# Effects of residue changes in an antibody Fv against a Nonlabens STAS/SEC14 domain-containing protein

## The starting design and how it sits

The target is a STAS/SEC14 domain-containing protein from the bacterial genus Nonlabens, and the binder is an antibody Fv, a heavy-chain variable domain paired with a light-chain one. Residues are numbered sequentially along each chain.

Target sequence: MIKLIAVENPEILAFKVIQELEKDDVDWLIERIAKREKRQDESVLLYVEFEDFGELTITRIWDHFKMLLNHIMELLATVKKIAVVTSNISLREKLSMEFKIVPKIAFNSFDLHEKDVAADWLVKEK

Starting design: VH: EVQLVESGGGLVQPGGSLRLSCAASGFFFDVYPAHWVRQSPGKGLEWVARISFSSGDTRYADSVKGRFTISADTSKNTAYLQMNSLRAEDTAIYYCSRDSVLLIHYLVYWGQGTLVTVSS VL: DIQMTQSPILLSASVGDRVTITCRASQDIDDKLAWYQQRTNGSPRLLIYSASYLISGVPSRFSGSRSGTDFTLTISSLQPEDIADYYCQQIYSDPFTFGAGTKVEIK

Structure prediction before any mutation:
Amino acid sequence: MIKLIAVENPEILAFKVIQELEKDDVDWLIERIAKREKRQDESVLLYVEFEDFGELTITRIWDHFKMLLNHIMELLATVKKIAVVTSNISLREKLSMEFKIVPKIAFNSFDLHEKDVAADWLVKEK
Amino acid sequence: EVQLVESGGGLVQPGGSLRLSCAASGFFFDVYPAHWVRQSPGKGLEWVARISFSSGDTRYADSVKGRFTISADTSKNTAYLQMNSLRAEDTAIYYCSRDSVLLIHYLVYWGQGTLVTVSS
Amino acid sequence: DIQMTQSPILLSASVGDRVTITCRASQDIDDKLAWYQQRTNGSPRLLIYSASYLISGVPSRFSGSRSGTDFTLTISSLQPEDIADYYCQQIYSDPFTFGAGTKVEIK
């Protein structure tokens, strides 16, 4: 289940993943991002927050979250930056490793107490 | 750091069988997707097979269909290529390769290769 | 199967030269094309994905472009360490076929 987060900066699309992430959630997110991309010629900045999950749940979330990321890489050309906020170290390390090889998208991850730092980072030009 | 290490290559007679292994090390949630690519001396690269983690789907080049089987053991972080009914034209260096989540089907990670020689 | 016609097979050039390698797909593959480098006794290394995007750590003298089904890898100023075999690969549909390769050498 996913929930939109209200953010004052109109360039930021913000989401929170709650309980689990299923295929229908991913499809809904893709459609939401695609709608925003069509309305703007400018870059899209993604903020994704994860609830504190156990390892079994994080493995299932990863399976569907990678579908979203792949779709962004293939079809949603205007996503320029992604910030992930999570307490899960395994997820942060996995994402960091994946984005290390792809300079097309700027990526960073943050702990749950660093939400303001994540938002500030997203709006920096670099 | 991601590392891929192939093993199981060697000399085998035509009609024989061989099982290649590709052990992955580094931090991954999954072993998949994994590919086998071969390269014969004086020839170019040839994609052989892949296995997808999410569905377990396998795909093969026509030249190996029915003779080769790709599989994986997620508990050992290892992919396998079972090669049966081997022919002289299967002689090659066999690489395992892995794509990444962001670059699906692009061969991002490569092992060092293992030599398979099919000869009388 | 999608055929990838790569040319030239052999390219001899001097250090500092602009080098161009082409790859033509037998059908539309969108931008689903990769370029690999393989040095002597080495494994292939992914250089470019989606026809034109460099993998991190690849020198900026490398570039890729697409015009329809024609794809180009360019080295703007050839260096000694660029001596290698170069391969294109389509990843549009199974089987993910490679071009025949281009050997790049110094005159």
């Amino acid at each position: 289940m996913i929930k939109l987060i209200a953010v004052e900066n109109p360039e930021i699309l913000a989401f929170k993943v709650i309980q689990e992430l299923e295929k229908d959630d991913v499809d809904w997110l893709i459609e939401r991002i695609a709608k925003r991309e069509k309305r703007q010629d400018e870059s899209v900045l993604l903020y994704v927050e994860f609830e504190d999950f156990g390892e079994l749940t994080i493995t299932r979330i990863w399976d569907h979250f990678k579908m979203l990321l792949n779709h962004i890489m293939e079809l949603l050309a205007t996503v320029k930056k992604i910030a992930v906020v999570t307490s899960n170290i395994s997820l942060r390390e996995k994402l960091s490793m994946e984005f290390k090889i792809v300079p097309k998208i700027a990526f960073n991850s943050f702990d749950l107490h660093e939400k303001d730092v994540a938002a500030d980072w997203l709006v920096k030009e670099k | 750091e991601v590392q891929l290490v192939e093993s199981g290559g060697g000399l085998v007679q035509p009609g024989g069988s061989l099982r290649l292994s590709c052990a992955a090390s580094g931090f991954f949630f999954d072993v998949y997707p994994a590919h086998w690519v071969r390269q014969s001396p004086g020839k170019g690269l040839e994609w052989v097979a892949r296995i997808s983690f999410s569905s377990g789907d396998t795909r093969y080049a026509d030249s190996v269909k029915g003779r080769f089987t790709i599989s994986a053991d997620t508990s050992k972080n290892t992919a396998y290529l079972q090669m049966n009914s081997l022919r002289a034209e299967d002689t090659a260096i066999y690489y395992c390769s892995r794509d990444s989540v962001l670059l699906i089907h692009y061969l991002v990670y490569w092992g060092q290769g293992t030599l398979v020689t099919v000869s009388s | 199967d999608i055929q990838m016609t790569q040319s030239p097979i052999l390219l001899s050039a001097s250090v500092g030269d602009r080098v161009t390698i082409t790859c033509r797909a037998s059908q539309d593959i969108d931008d689903k094309l990769a370029w690999y480098q393989q040095r002597t006794n080495g494994s292939p290394r992914l250089l470019i994905y989606s026809a034109s995007y460099l993998i991190s750590g690849v020198p900026s003298r490398f570039s890729g472009s697409r015009s329809g089904t024609d794809f180009t890898l360019t080295i703007s100023s050839l260096q000694p360490e660029d001596i290698a075999d170069y391969y294109c690969q389509q990843i549009y549909s199974d089987p993910f076929t490679f071009g025949a390769g281009t050997k790049v050498e110094i005159k």

No laboratory measurement stands behind what follows: the structures are computed, and every effect is called from the score a structure prediction model gives the interface.

In the model, the Fv sits on helical target residues between Ile58 and Glu74 and between Ser90 and Ile101, and on the adjoining loop, Val102 to Lys104. This surface mixes greasy side chains (Trp62, Leu69, Met73, Met97, Ile101) with charged ones (Lys66, Glu74, Lys94, Glu98, Lys104). In CDR-H1, heavy-chain Phe29 rests against target Trp62 and Lys94, while heavy-chain Asp30 forms a salt bridge with target Lys66. The CDR-H3 residues Val101, Leu102 and Leu103 supply most of the greasy contact. On the light chain, Lys32 pairs with target Glu74, Tyr49 touches target Met73, Tyr53 lies against target Lys104, and Ser56 hydrogen-bonds to the target backbone at Lys100 and Ile101.

Each design below is compared with the parent sequence, meaning the best design so far.

## Heavy-chain p.Ser100Thr

The first change is p.Ser100Thr, in CDR-H3. It ranks level with the parent sequence, which is kept. Heavy-chain Ser100 hydrogen-bonds to target Glu98, and Thr100 does the same. Both side chains carry a hydroxyl, so the swap probably preserves the key chemistry and adds only a methyl group. A few new contacts appear nearby, including one between heavy-chain Phe28 and target Lys94, without altering the ranking.

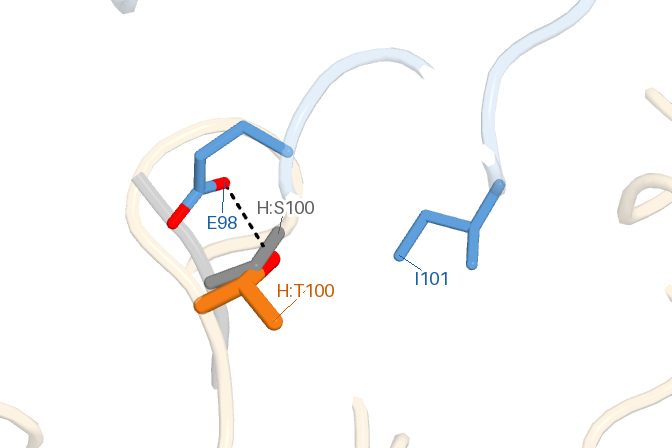
Heavy-chain p.Ser100Thr beside target Glu98 and Ile101, with the old side chain in gray, the new one in orange and target residues in blue. Here and below, any dashes link polar atoms that lie close in one sampled model; a bond that most other predictions lack is treated as absent in the text.

## Heavy-chain p.Tyr109Arg / light-chain p.Lys32Arg/p.Leu54Val

This design combines heavy-chain p.Tyr109Arg with light-chain p.Lys32Arg/p.Leu54Val. The calculation neither favors nor disfavors it, and the parent sequence stays. The only strong contact among the three sites is the salt bridge from light-chain Lys32 to target Glu74, and Arg32 maintains it, as expected when one positive side chain replaces another. Heavy-chain residue 109 only grazes target Met97, and light-chain residue 54 only grazes target Pro103, before and after. The level result belongs to the set; small opposing effects could be hidden in it.

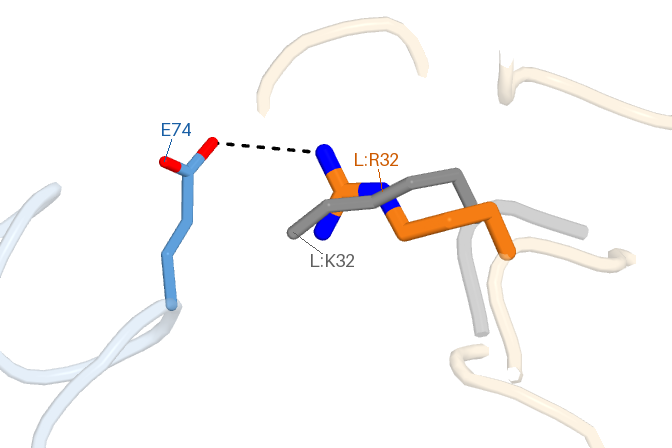
Light-chain p.Lys32Arg next to target Glu74.

## Heavy-chain p.Phe29Leu / light-chain p.Tyr49Asp/p.Tyr53Leu

Three aromatic residues are replaced together: heavy-chain Phe29 by Leu, and light-chain Tyr49 and Tyr53 by Asp and Leu. The design is predicted to bind far worse, and the parent sequence stays. Phe29 packs against target Trp62, Ser90, Leu91 and Lys94; Tyr49 touches target Met73; Tyr53 covers target Lys104. With the changes in place, the model offers no dependable placement for the binder, so no replacement contacts can be read. Losing three aromatic surfaces at once may be too much, but the design cannot say which loss matters most.

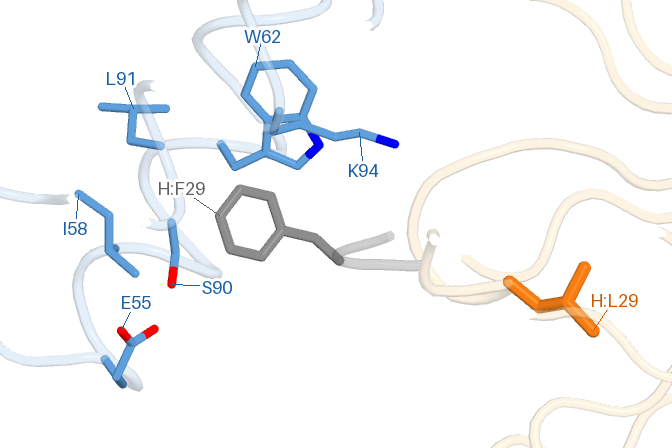
Heavy-chain p.Phe29Leu laid onto the earlier design's pose, near target Trp62, Leu91 and Lys94.

## Heavy-chain p.Asp30Ser

Here a single CDR-H1 residue changes, p.Asp30Ser. The design ranks far lower than the parent sequence and is not carried forward. Heavy-chain Asp30 makes a salt bridge with target Lys66. Serine has no charge to offer that lysine, which is the likeliest reason for the drop. The modelled pose is no longer reliable, so the contacts of Ser30 itself remain unknown.

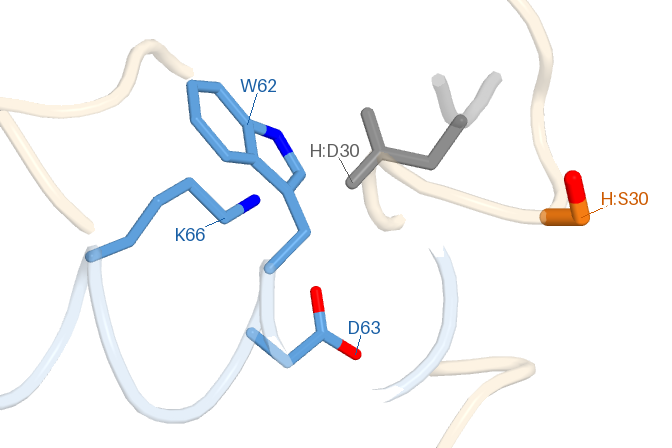
Heavy-chain p.Asp30Ser near target Trp62, Asp63 and Lys66.

## Heavy-chain p.Phe29His

Phe29 is now changed alone, to histidine. The design ranks about equal to the parent sequence, which remains in place. His29 keeps no steady contact with the target, whereas Phe29 packs against four target residues. Heavy-chain Val101 also loses its contacts with target Trp62 and Leu69. The contacts do not explain why so much lost packing costs nothing in the ranking; perhaps the rest of the interface is enough to hold the pose.

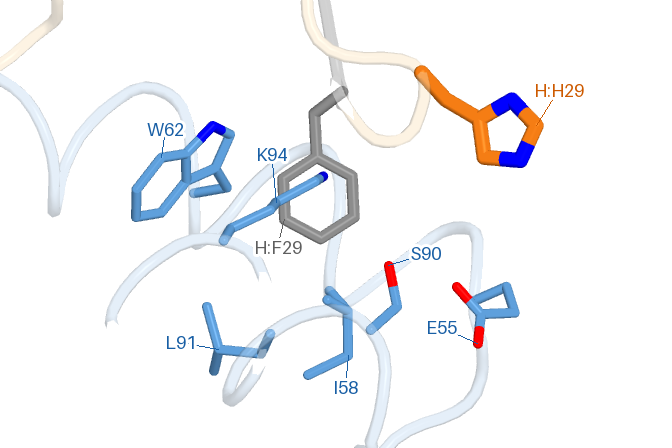
Heavy-chain p.Phe29His near target Trp62, Ser90 and Lys94.

## Light-chain p.Ser56Ile

In CDR-L2, p.Ser56Ile is strongly disfavored by the calculation, and the parent sequence stands. Light-chain Ser56 is small and polar. Its side chain hydrogen-bonds to the backbone of target Lys100, its own backbone bonds to that of target Ile101, and it also packs on Ile101. Isoleucine is bulkier and has no side-chain group able to hydrogen-bond, so it probably suits this tight, polar spot poorly. No trustworthy pose remains to show where it goes.

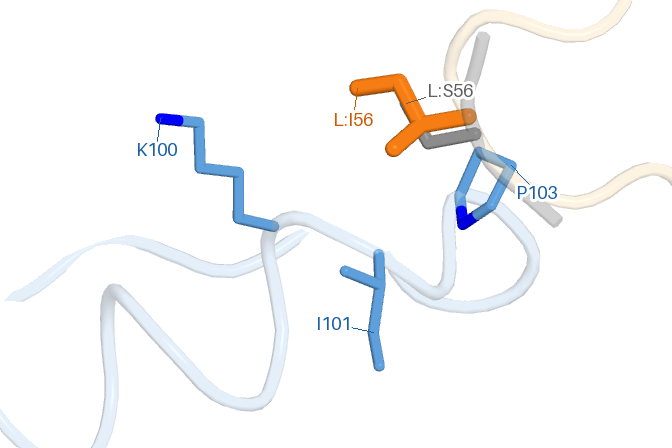
Light-chain p.Ser56Ile near target Lys100, Ile101 and Pro103.

## Light-chain p.Tyr53Asp

Also in CDR-L2, p.Tyr53Asp ranks higher than its parent and becomes the new parent sequence. Light-chain Tyr53 lies against target Lys104; Asp53 forms a salt bridge with it instead. Trading a neutral ring for a negative charge beside a lysine is a plausible source of the gain. On the heavy chain, Phe28 gains contact with target Lys94 and Phe29 with target Ile58, while Val101 loses target Leu69.

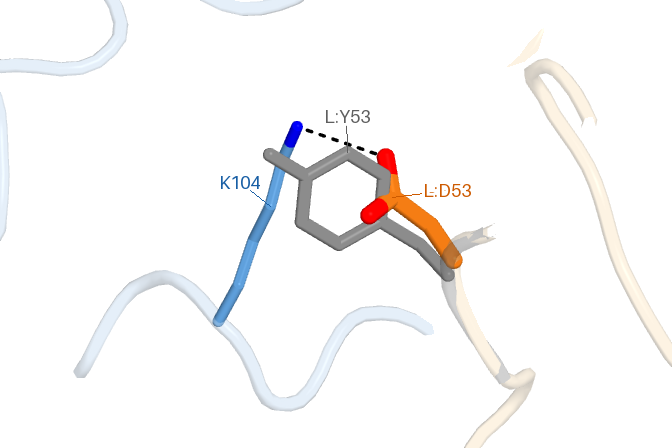
Light-chain p.Tyr53Asp facing target Lys104.

## Heavy-chain p.Leu102Glu / light-chain p.Tyr49Phe/p.Ser56His

This design joins heavy-chain p.Leu102Glu to light-chain p.Tyr49Phe/p.Ser56His. It is predicted to bind far worse, so the parent sequence is unchanged. Heavy-chain Leu102 is buried among target Leu69, Met73, Glu98, Phe99 and Val102. A glutamate there would bring negative charge to a greasy patch and to the like-charged Glu98, which may well contribute. Light-chain Ser56 has already proved sensitive to isoleucine, however, so the blame cannot be assigned to one change.

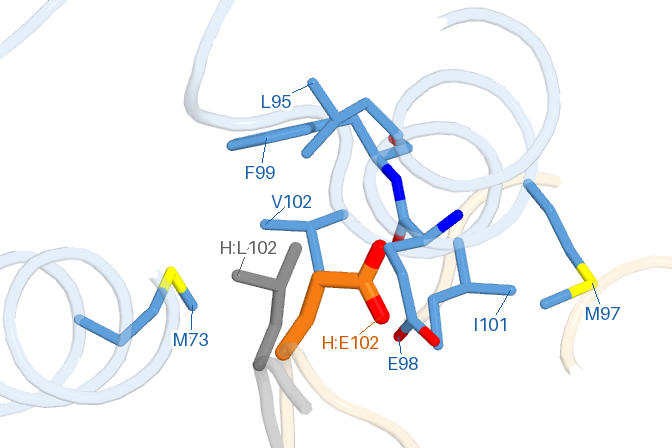
Heavy-chain p.Leu102Glu laid onto the earlier design's pose, near target Met73, Glu98 and Phe99.

## Heavy-chain p.Asp30Glu

The change p.Asp30Glu keeps the negative charge on a longer side chain. It ranks lower than the parent sequence, though not drastically, and is set aside. Heavy-chain Asp30 has a hydrogen bond to target Trp62 as well as its salt bridge with target Lys66. Glu30 retains the salt bridge but not the hydrogen bond. The extra length probably disturbs a fit that the shorter acid manages, so charge alone does not satisfy this position.

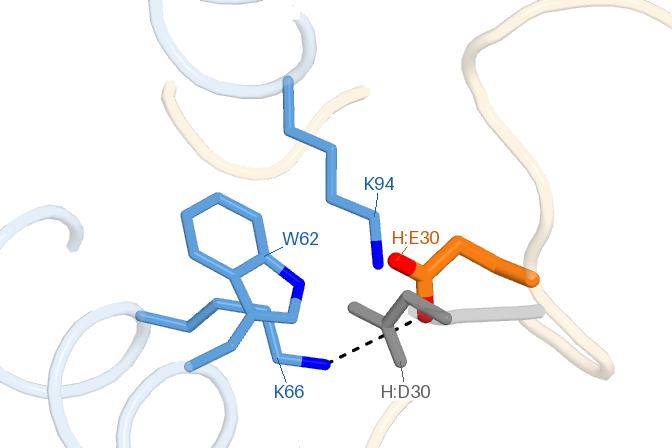
Heavy-chain p.Asp30Glu near target Trp62, Lys66 and Lys94.

## Heavy-chain p.Val31Asp/p.Ile104Pro / light-chain p.Asp31Asn/p.Leu54Ile

Four changes arrive together: heavy-chain p.Val31Asp/p.Ile104Pro and light-chain p.Asp31Asn/p.Leu54Ile. The design is predicted to bind far better and becomes the parent sequence. The clearest new contacts are at heavy-chain residue 31. Val31 has no steady target contact, whereas Asp31 hydrogen-bonds to target Trp62 and forms salt bridges with target Lys66 and Lys94. A negative charge between two lysines is a likely contributor. Heavy-chain Pro104 gives up most of the contact Ile104 has with target Asn70, and the two light-chain sites contact the target little or not at all. No variant separates the four.

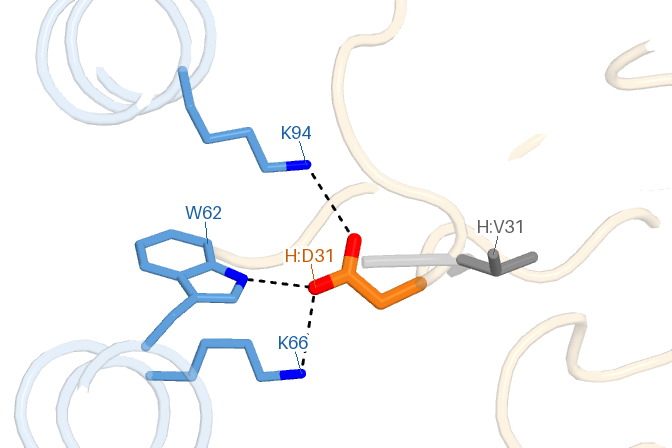
Heavy-chain p.Val31Asp near target Trp62, Lys66 and Lys94.

## Heavy-chain p.Gly26Val/p.Pro33Ile/p.Ser100Thr

The next design carries heavy-chain p.Gly26Val/p.Pro33Ile/p.Ser100Thr. It is favored by the calculation over its parent and replaces it. Val26 packs on target Met97, which Gly26 merely brushes. Thr100 hydrogen-bonds to target Glu98 and packs on target Ile101, where Ser100 in this parent has only slight contact. Residue 33 has no steady target contact in either form. Added greasy surface at 26 and 100 may explain the gain, but the three are not separated, and p.Ser100Thr alone made no difference in the starting design.

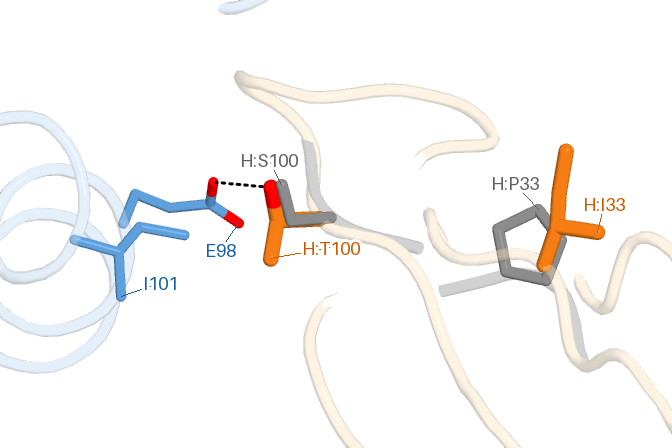
Heavy-chain p.Ser100Thr and p.Pro33Ile, with target Glu98 and Ile101.

## Heavy-chain p.Phe29Val/p.Asp31Ile/p.Leu103Ala / light-chain p.Asp53Ser

This design combines heavy-chain p.Phe29Val/p.Asp31Ile/p.Leu103Ala with light-chain p.Asp53Ser. It ranks far lower, and the parent sequence stays. Asp31 and Asp53 hold salt bridges with target Lys94 and Lys104, and neither isoleucine nor serine can replace that charge. The set also trims Phe29, which packs on target Trp62 and Lys94, and Leu103, which packs on target Ile101 and Val102. Losing two acids is a reasonable suspect, but the individual shares are unknown.

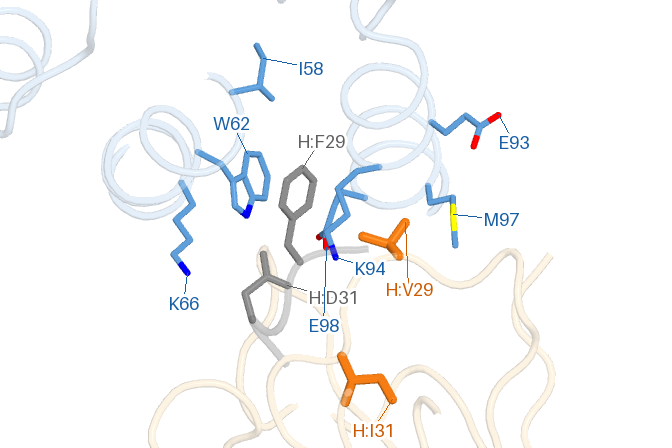
Heavy-chain p.Phe29Val and p.Asp31Ile laid onto the earlier design's pose, near target Trp62 and Lys94.

## Heavy-chain p.Phe29Pro

Phe29 is changed alone once more, this time to proline. The result is no clear difference in rank, and the parent sequence is retained. Pro29 has no steady target contact, so the packing of Phe29 on target Trp62 and Lys94 disappears. As with histidine, the contacts do not account for the missing penalty.

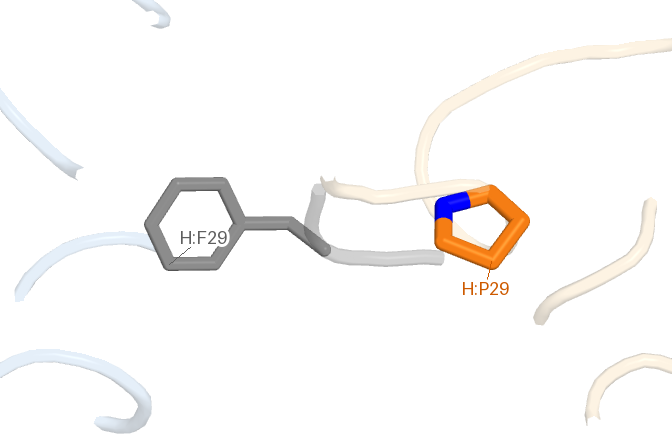
Heavy-chain p.Phe29Pro, with the old binder laid onto the new pose and no target residue close enough to be drawn.

## Heavy-chain p.Leu103Tyr

In CDR-H3, p.Leu103Tyr is heavily disfavored by the calculation, leaving the parent sequence in place. Heavy-chain Leu103 packs on target Ile101 and Val102. Tyrosine is larger and carries a polar hydroxyl, and probably does not fit the space leucine fills. The model gives no dependable pose for it.

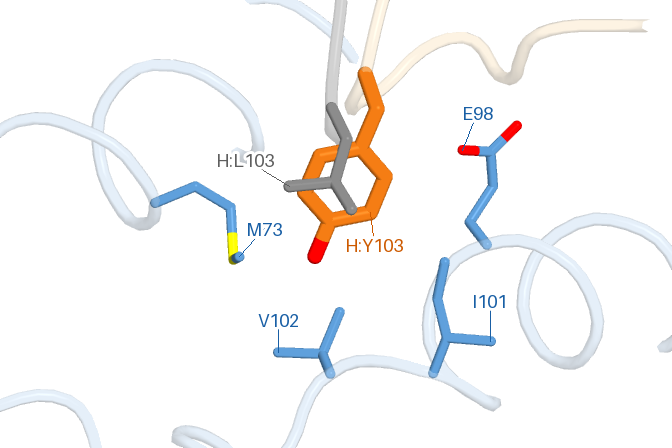
Heavy-chain p.Leu103Tyr near target Ile101 and Val102.

## Heavy-chain p.Phe28Leu/p.Val101Tyr/p.Leu102Asn

The last design changes heavy-chain p.Phe28Leu/p.Val101Tyr/p.Leu102Asn. It is predicted to bind far worse than the parent sequence, which therefore stands. Phe28 packs on target Glu93 and Met97, Val101 on target Trp62, Lys66 and Glu98, and Leu102 on target Leu69, Met73, Glu98 and Phe99. Polar asparagine in Leu102's greasy surroundings is an unpromising exchange, yet the three effects cannot be told apart.

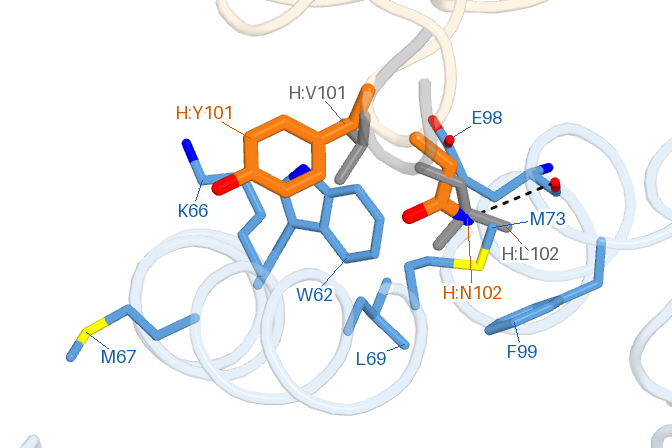
Heavy-chain p.Leu102Asn and p.Val101Tyr near target Trp62, Met73, Glu98 and Phe99.

## The best-ranked design

The overall best is the design that introduced heavy-chain p.Gly26Val/p.Pro33Ile/p.Ser100Thr on top of the earlier gains. It ranks far above the starting design, and its modelled interface is confident, though whether it binds is unknown.

Final design: VH: EVQLVESGGGLVQPGGSLRLSCAASVFFFDDYIAHWVRQSPGKGLEWVARISFSSGDTRYADSVKGRFTISADTSKNTAYLQMNSLRAEDTAIYYCSRDTVLLPHYLVYWGQGTLVTVSS VL: DIQMTQSPILLSASVGDRVTITCRASQDIDNKLAWYQQRTNGSPRLLIYSASDIISGVPSRFSGSRSGTDFTLTISSLQPEDIADYYCQQIYSDPFTFGAGTKVEIK

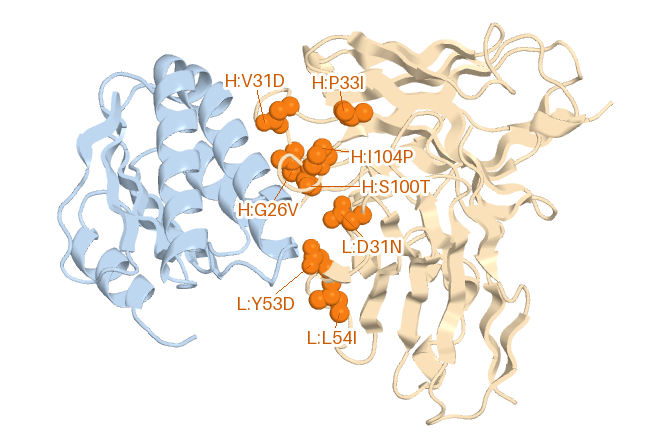
The whole final complex, with the target in pale blue, the binder in pale orange and the side chains that differ from the start as orange spheres.

## What this target wants from a binder

The predictions favor acids opposite the target's lysines. Light-chain Asp53 facing target Lys104 is the best-supported case, since that change was made alone. Heavy-chain Asp31, near target Lys94, is promising but arrived with other changes. At heavy-chain 30, aspartate outranks both serine and glutamate in the earlier parents, so length matters there as well as charge.

The center of CDR-H3 appears to need compact greasy side chains. Leu103 does not tolerate tyrosine, and polar or charged replacements at Leu102 appear only in combinations that fail in the calculation. Light-chain 56 favors a small hydroxyl residue: isoleucine alone is strongly disfavored. At heavy-chain 100, serine and threonine both serve, and valine at 26 is a plausible but unisolated aid against target Met97.

Not every contact carries equal weight. Heavy-chain Phe29 packs on the target, yet histidine or proline there leaves the ranking unchanged. What the predictions advise against is bulk at light-chain 56 or heavy-chain 103, loss of the acid at heavy-chain 30 and, more tentatively, charge or polarity at heavy-chain 102.